# Designing a nanobody against conger eel galectin

The target is a galectin from Conger conger: MTVEFKNMSFKSGMELKVTGSPNKNASRFVIEVRESDENIALHFTPTFCGVIIMNSMKDGVWGEEVRSSHFPYQCLQEFVVTITFTDTAFYINLHDGHMLEFPNRLQKMRYDFIKIFDDVKVNGMDMK

The starting nanobody (VHH), numbered sequentially along its chain rather than by an antibody scheme: QVQLVESGGGLVQPGGSLRLSCVASGFTVSTYSMNWFRQAPGKEREFVAGVLSISGITYYADSVKGRFTVSRDDAKNTVYLQMNSLKPEDTGVYYCKRDGRRNLPPLWGQGTQVTVSS

Backbone model:
């Protein structure tokens, strides 16, 4: 499934809440906070081998991965991911209350594009 | 009260080294992402280096990568910036920052002057 949200005006200090369910036999799902197709501030990827992989893309070039072995997702089970950010870091609250951190390498205070794709059904998105 | 105090700035020759310290009071540094910024005369503050809270992962501006190292001493509640191979372009006021969160604004120190003179 691919869902794109354009013109979102996701600003530092706001909270992005994504509610979804991983597909049956999911391999991975992805949540991206983007400036453009070649500039991705956060590429957040739970992989169902049990690792969460995070990265960024600047001018079409992937940066250094950050990995976490804390993996609270199950196929067909609804999750909630909450994302906030500052000029220097993203803060991602996982379904079970555990928080991950990732550098805001693009250092923007606003991102207009959200993309959610691969082995997931999007049940809702809220931004406050 | 809650504050950040930078020290260790000074005048240094090109190619020299300095170590900056940022001592935190009123909160525990390891529970926040901590950053160094700098500001040259007539320019905006720019990011230099950061350390994530629990993971301790460090990250750097391209202009300082390989020359600067950020670190954290939790026992002393202090963040350091080791600056090696200094260049005139590194001249500026260096600020320590506690990153903000929802409903918590960023906290800035007063800054320490670094001058790299040719």
């Amino acid at each position: 499934m691919t869902v794109e949200f354009k013109n979102m005006s996701f600003k530092s200090g706001m909270e992005l809440k994504v509610t979804g369910s991983p597909n049956k036999n999911a391999s991975r799902f992805v949540i991206e906070v983007r400036e453009s197709d070649e500039n991705i501030a956060l590429h957040f990827t739970p992989t169902f081998c049990g690792v969460i992989i995070m990265n960024s893309m600047k001018d079409g070039v992937w940066g250094e991965e950050v990995r976490s072995s804390h993996f609270p997702y199950q196929c067909l089970q609804e999750f909630v991911v909450t994302i906030t950010f500052t000029d220097t870091a993203f803060y991602i609250n996982l379904h079970d209350g555990h928080m991950l951190e990732f550098p805001n390498r693009l250092q923007k205070m606003r991102y207009d594009f959200i993309k959610i794709f691969d082995d997931v059904k999007v049940n809702g998105m809220d931004m406050k | 009260q809650v504050q950040l105090v930078e020290s260790g700035g000074g005048l240094v020759q090109p190619g020299g080294s300095l170590r900056l310290s940022c001592v935190a009071s009123g909160f525990t540094v390891s529970t926040y992402s901590m950053n160094w910024f700098r500001q040259a005369p007539g320019k905006e503050r720019e990011f230099v280096a950061g350390v994530l809270s629990i993971s301790g992962i460090t990250y750097y501006a391209d202009s300082v990568k390989g020359r600067f190292t950020v670190s954290r001493d939790d026992a002393k509640n202090t963040v350091y910036l080791q600056m090696n191979s200094l260049k005139p372009e590194d001249t500026g006021v260096y600020y320590c920052k506690r990153d903000g969160r929802r409903n918590l604004p960023p906290l800035w120190g007063q800054g320490t002057q670094v001058t790299v003179s040719s």

All structures and changes in binding described here are computed predictions, not measurements.

## CDR1 and CDR2 around the target's Glu101

Predicted binding strength for the S33L/L52K variant is lower than for the starting design. In the starting nanobody, Ser33 in CDR1 hydrogen-bonds to the target's Tyr91 and Glu101, while Leu52 in CDR2 rests against the target's Glu101 and Pro103. The variant has no reliably predicted pose, so its new contacts are unknown. Leucine needs more room than serine and cannot replace its hydrogen bonds, and lysine brings a charge to a packing position. Either could be responsible, and neither mutation is kept.

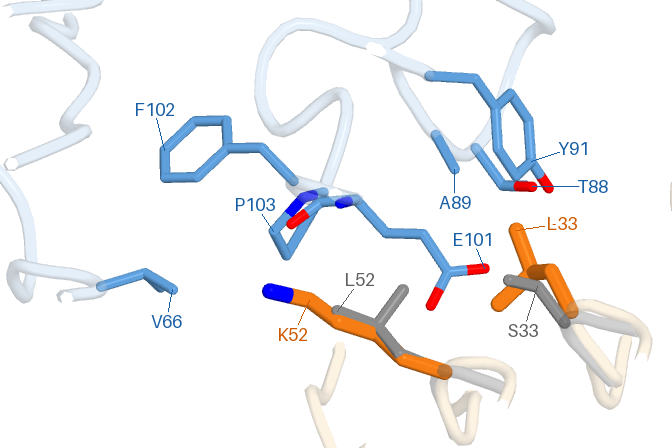
S33L/L52K laid onto the starting pose near the target's Tyr91, Glu101 and Pro103, with old side chains in gray, new ones in orange and target residues in blue. Dashes in these pictures mark polar contacts in a single prediction; some don't hold up in repeat predictions, and the text doesn't count them.

S55T is probably a wash for predicted binding. The binder's Ser55 in CDR2 only grazes the target's Glu101, and threonine does the same. The added methyl group apparently finds little to pack against or collide with, as one would expect at the edge of an interface. Serine stays.

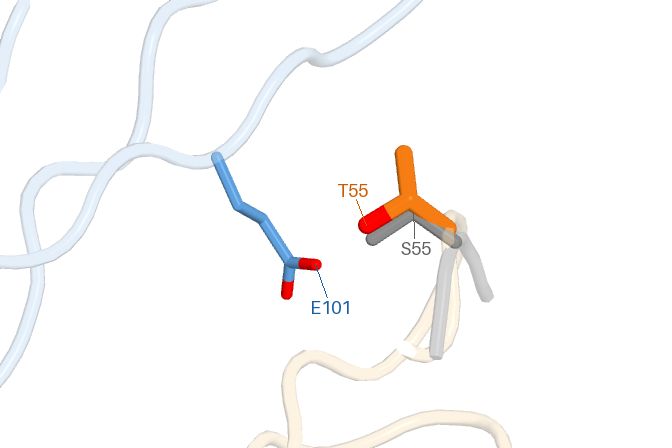
S55T beside the target's Glu101.

S53T/Y59M seems to diminish predicted affinity. Both positions are in CDR2. The binder's Ser53 hydrogen-bonds to the target's Glu101 through its backbone and its side chain, and the binder's Tyr59 hydrogen-bonds to the backbone of the target's Thr88 while lying against Pro103. Threonine keeps a hydroxyl but adds a branch, and methionine gives up both the ring and the hydroxyl of tyrosine. The variant cannot be placed on the target with confidence, and the two effects cannot be separated. The starting design remains the best so far.

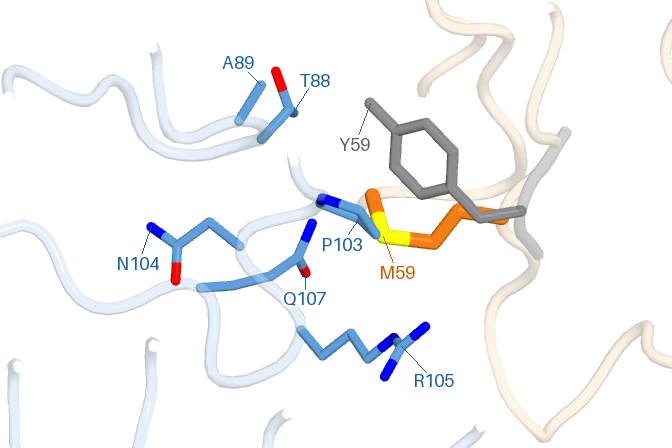
Y59M near the target's Thr88, Ala89 and Pro103.

## The surface around the target's Tyr91 and Met99

S33V/R101F makes a better binder, by prediction. The binder's Val33 trades the hydrogen bonds of serine for packing against the target's Ala89, Tyr91 and Glu101. In CDR3, the binder's Arg101 has no consistent partner, whereas phenylalanine there settles against the target's Tyr91 and Met99.

A methyl group, an aromatic ring and a methionine side chain give this stretch of the target a largely nonpolar character, and covering it with nonpolar residues plausibly explains the gain. Because the mutations arrive together, the credit belongs to the pair. Both are carried forward.

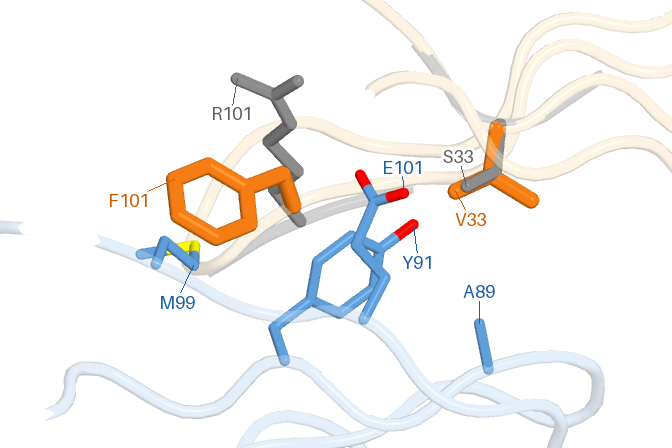
S33V/R101F with the target's Ala89, Tyr91, Met99 and Glu101.

Computed binding strength for the V33Y/S53T variant is far lower than for the best design so far. Tyrosine puts a large ring where the binder's Val33 fits against the target's Ala89, Tyr91 and Glu101. Threonine again adds a branch where the binder's Ser53 bonds to that same glutamate. Crowding is a reasonable guess, but no dependable pose emerges to show it, or to say which mutation matters more. Val33 and Ser53 stay.

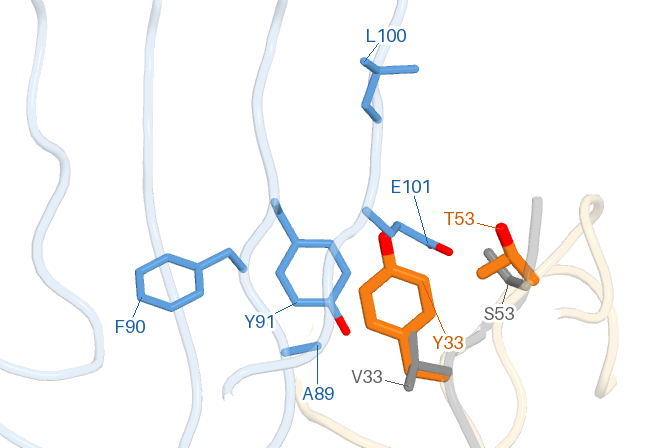
V33Y/S53T laid onto the earlier design's pose, near the target's Ala89, Tyr91 and Glu101.

I54Q is a probable improvement in modelled binding to the target. The binder's Ile54 in CDR2 packs against the target's Glu101 and hydrogen-bonds to it through the main chain. Glutamine instead reaches the backbone of the target's Met99 and forms a hydrogen bond there. A flexible polar side chain may suit this spot, next to an acid and an accessible stretch of backbone, better than a branched hydrocarbon does. Gln54 joins the best design so far.

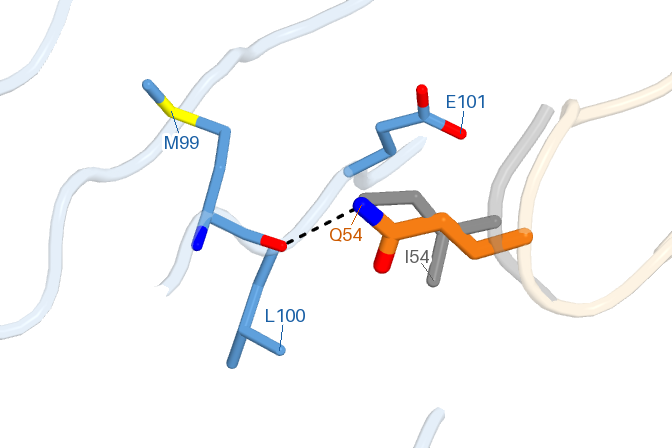
I54Q alongside the target's Met99, Leu100 and Glu101.

V33L seems to diminish predicted affinity sharply. The binder's Val33 sits snugly on the target's Ala89, Tyr91 and Glu101, but leucine only skims these residues and Thr88. Contacts also disappear elsewhere: the binder's Ile57 leaves the target's Val66, and the binder's Tyr59 loses its hydrogen bond to the backbone of the target's Thr88.

Leucine is only one carbon larger than valine, but it reaches farther and branches in a different place. The spread of the losses suggests that it shifts how the whole nanobody sits. Valine is retained.

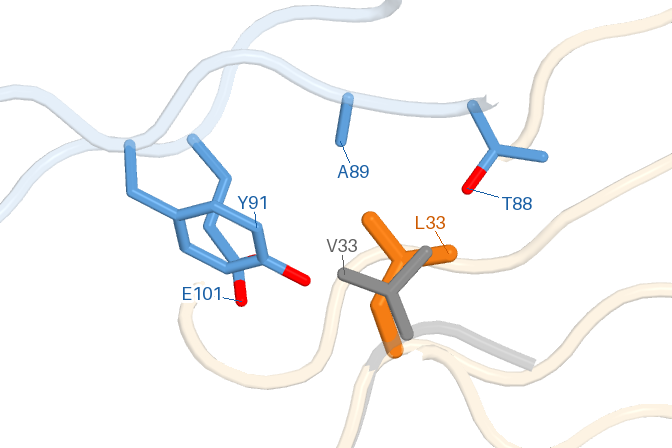
V33L facing the target's Thr88, Ala89, Tyr91 and Glu101.

## CDR2 along the target's Glu101 to Pro103

L52F gives a worse binder in the model. The binder's Leu52 lies against the target's Glu101 and Pro103, and phenylalanine keeps these partners while adding the target's Phe102. However, the binder's Ile57 loses contact with the target's Val66. The rigid ring may make room for itself at the expense of another part of CDR2, which is why a local gain has to be weighed against the whole interface. Leucine stays.

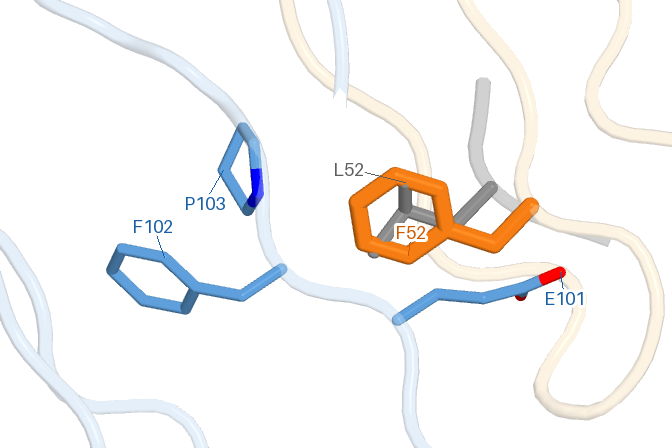
L52F over the target's Glu101, Phe102 and Pro103.

Binding for the Y59W variant is predicted to be stronger than for the best design so far. The binder's Tyr59 hydrogen-bonds to the backbone of the target's Thr88 and packs on Pro103. Tryptophan gives up that bond and lies against both residues. Proline rings pair well with aromatic faces, and the broader indole probably covers enough of this surface to outweigh the lost bond. Trp59 is carried forward.

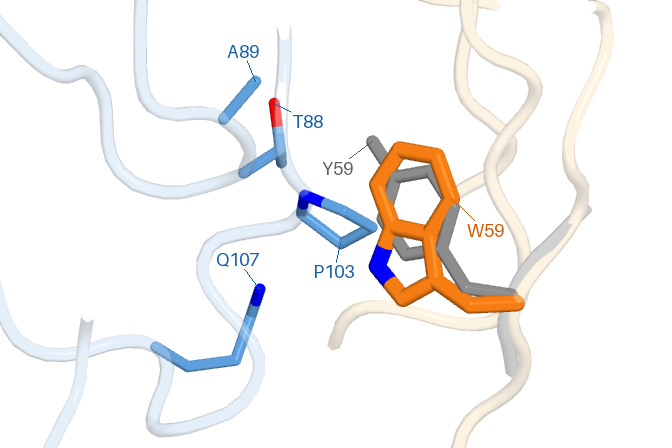
Y59W near the target's Thr88, Ala89, Pro103 and Gln107.

L52N is likely a severe impairment to modelled binding. Asparagine is close to leucine in size and shape, but it places a polar amide where the binder's Leu52 packs on the target's Glu101 and Pro103. The variant's pose is too uncertain to read contacts from. Taken with the phenylalanine result, this suggests that the position needs both a nonpolar side chain and a suitable shape. The mutation is dropped.

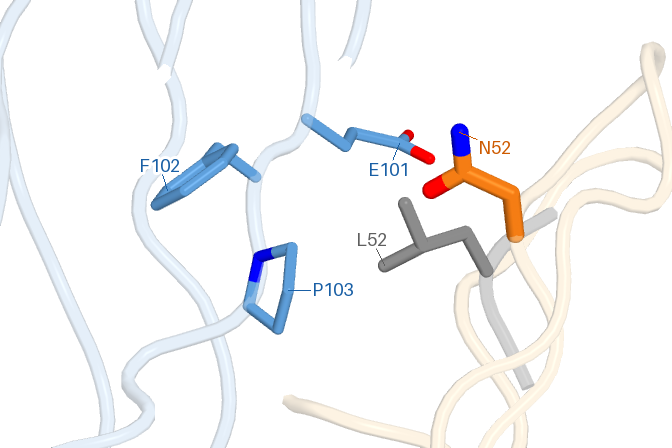
L52N near the target's Glu101, Phe102 and Pro103.

S53E appears to weaken predicted affinity greatly. The backbone at binder position 53 still hydrogen-bonds to the target's Glu101, but the bond from the serine hydroxyl is gone, and the new carboxylate sits close to the target's own. The binder's Val33 also stops packing on that glutamate. Replacing a hydrogen-bond donor with a like charge is the likely cause, since it turns an attraction into a repulsion. Ser53 is retained.

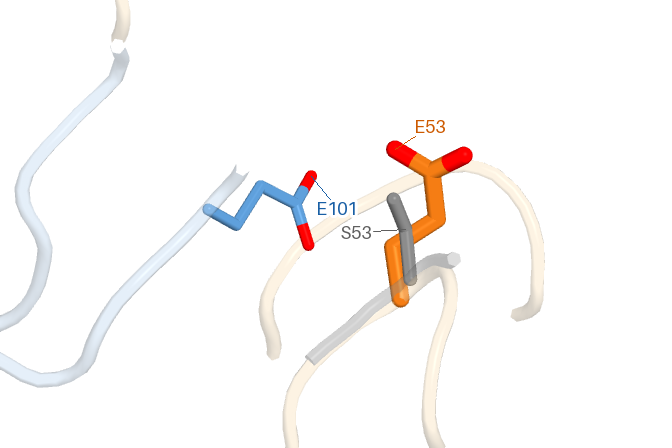
S53E next to the target's Glu101.

## CDR3 and CDR2 near the target's Thr86 and Met99

G100Q is predicted to make a better binder. The binder's Gly100 in CDR3 only brushes the target's Thr86 and Tyr91, and glutamine makes the same faint contact. The contacts therefore do not explain the gain. Replacing glycine restricts a loop's backbone and could help hold the binder's neighboring Asp99 and Phe101 in place, but that is conjecture. Gln100 becomes part of the best design so far.

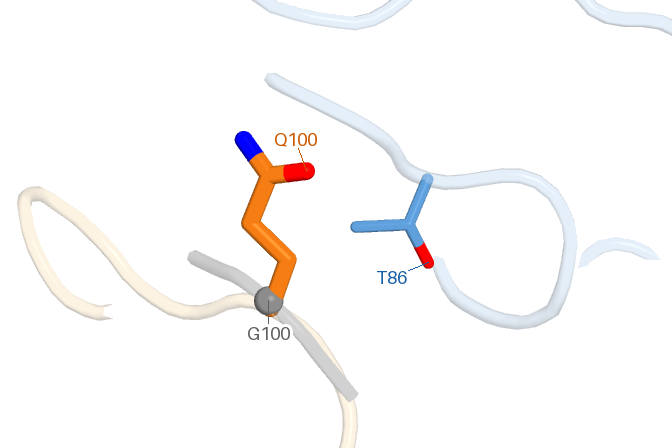
G100Q near the target's Thr86.

Computed binding strength for the Q54E variant is about level with the best design so far. In that design, the binder's Gln54 hydrogen-bonds to the backbone of the target's Met99, and it also packs on the target's Glu101 and bonds to it through the main chain. Glutamate keeps only a slight touch on Glu101.

The contacts do not account for so little change, and they caution against crediting the earlier I54Q gain to its hydrogen bond alone. Position 54 may simply favor a polar side chain, with enough freedom for an acid to turn away from the target's charge. Glutamine stays.

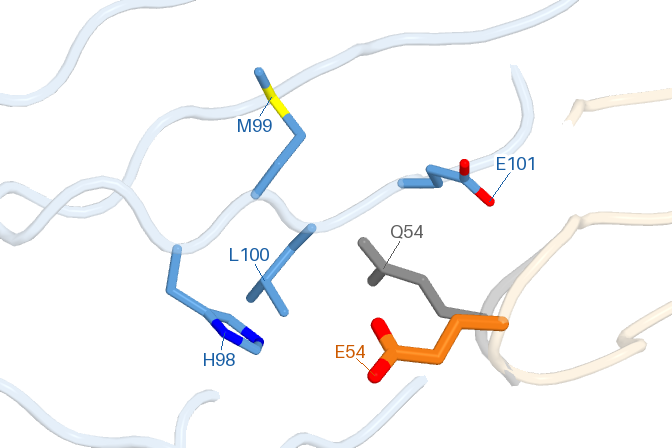
Q54E beside the target's His98, Met99, Leu100 and Glu101.

W59Y/R102W probably impairs predicted binding to the target by a wide margin. Back at binder position 59, tyrosine regains its hydrogen bond to the backbone of the target's Thr88 and packs on Thr88 and Pro103. In CDR3, the binder's Arg102, which forms a salt bridge with the target's Glu15 in the starting design, by now only grazes the target's Asn93 and Met99. Tryptophan there spreads across the target's Glu15, Thr82, Thr84, Asn93 and Met99.

Despite this added contact, the variant fares much worse. Undoing Y59W probably costs something, and laying an indole over mostly polar residues may cost more, but the pair does not isolate R102W. Neither mutation is kept.

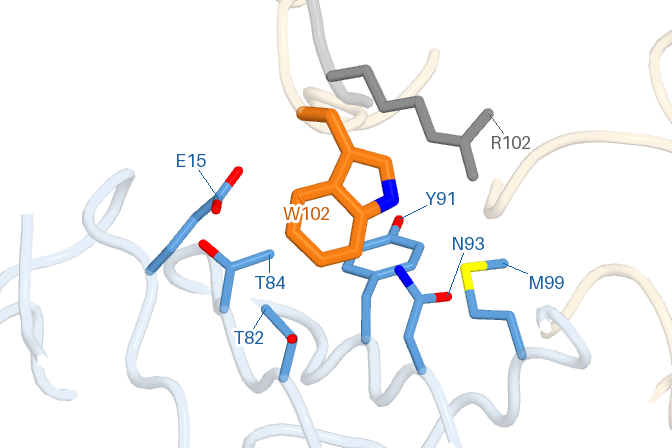
R102W among the target's Glu15, Thr82, Thr84, Asn93 and Met99.

## CDR1 and CDR2 against the target's Ala89 and Glu101

V33L, now in a design that also carries Trp59 and Gln100, again seems to diminish predicted affinity sharply. This time the binder's Leu33 does pack on the target's Ala89 and Tyr91, but it lacks valine's contact with the target's Glu101. That difference looks modest beside the size of the loss. Still, the same outcome in two backgrounds suggests that the site favors valine's compact shape, and Val33 stays.

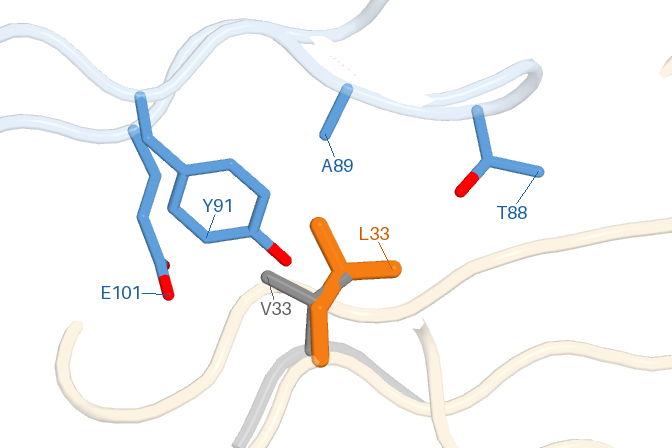
V33L in the design carrying Trp59 and Gln100, with the target's Thr88, Ala89, Tyr91 and Glu101.

L52G/S53T yields a far worse binder, by prediction. In the best design so far, the binder's Leu52 lies along the target's Glu101, Phe102 and Pro103, whereas glycine scarcely reaches Glu101. The binder's Thr53 preserves serine's hydrogen bonds to that glutamate and adds some packing. Farther along CDR2, Ile57 comes away from the target's Val66, and Trp59 from the target's Thr88.

Removing the leucine side chain plausibly leaves a gap and loosens the loop. Threonine cannot be cleared, however, because S53T is never tested alone and every variant containing it fares worse. Both mutations are discarded.

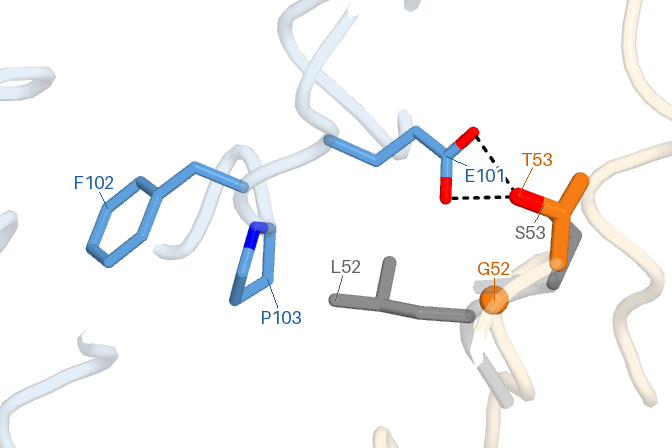
L52G/S53T along the target's Glu101, Phe102 and Pro103.

## What this galectin wants from a binder

The best design overall carries S33V/I54Q/Y59W/G100Q/R101F. It is predicted to bind far better than the starting nanobody, and its interface is modelled with confidence.

Its sequence is: QVQLVESGGGLVQPGGSLRLSCVASGFTVSTYVMNWFRQAPGKEREFVAGVLSQSGITWYADSVKGRFTVSRDDAKNTVYLQMNSLKPEDTGVYYCKRDQFRNLPPLWGQGTQVTVSS

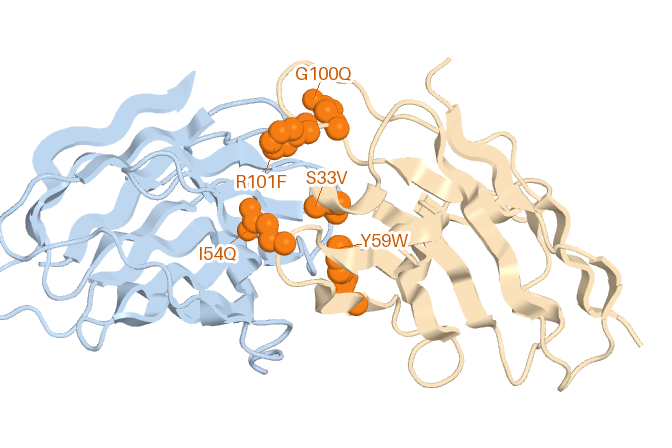
The whole final complex, with the target in pale blue, the binder in pale orange and the side chains that differ from the start as orange spheres.

The predictions favor nonpolar side chains of well-matched size over the target's strands. On the binder, that means a compact valine at 33 against the target's Ala89, Tyr91 and Glu101, together with phenylalanine at 101 over the target's Tyr91 and Met99. They also favor leucine at 52 along the target's Glu101 to Pro103, and a broad aromatic, tryptophan, at 59 over the target's Thr88 and Pro103.

Beside the target's Glu101, they favor a small hydrogen-bond donor, serine, at binder position 53 and a polar residue at 54. Position 55 accepts serine or threonine, and glutamine is preferred to glycine at 100 for reasons the contacts leave open.

Other modelled contacts are never varied, so their importance is untested. The binder's Asn35, Phe37 and Phe47 gather around the target's Thr88, and the binder's Asp99 hydrogen-bonds to the target's Thr86, Thr88 and Tyr91. The binder's Lys97 and Asp62 form salt bridges with the target's Asp87 and Lys58, respectively.

The predictions argue against side chains larger than valine at binder position 33, against a bulkier, polar or absent side chain at 52, and against an acid at 53. They also disfavor gaining contact in one place while losing it elsewhere, as when the binder's Ile57 lifts off the target's Val66.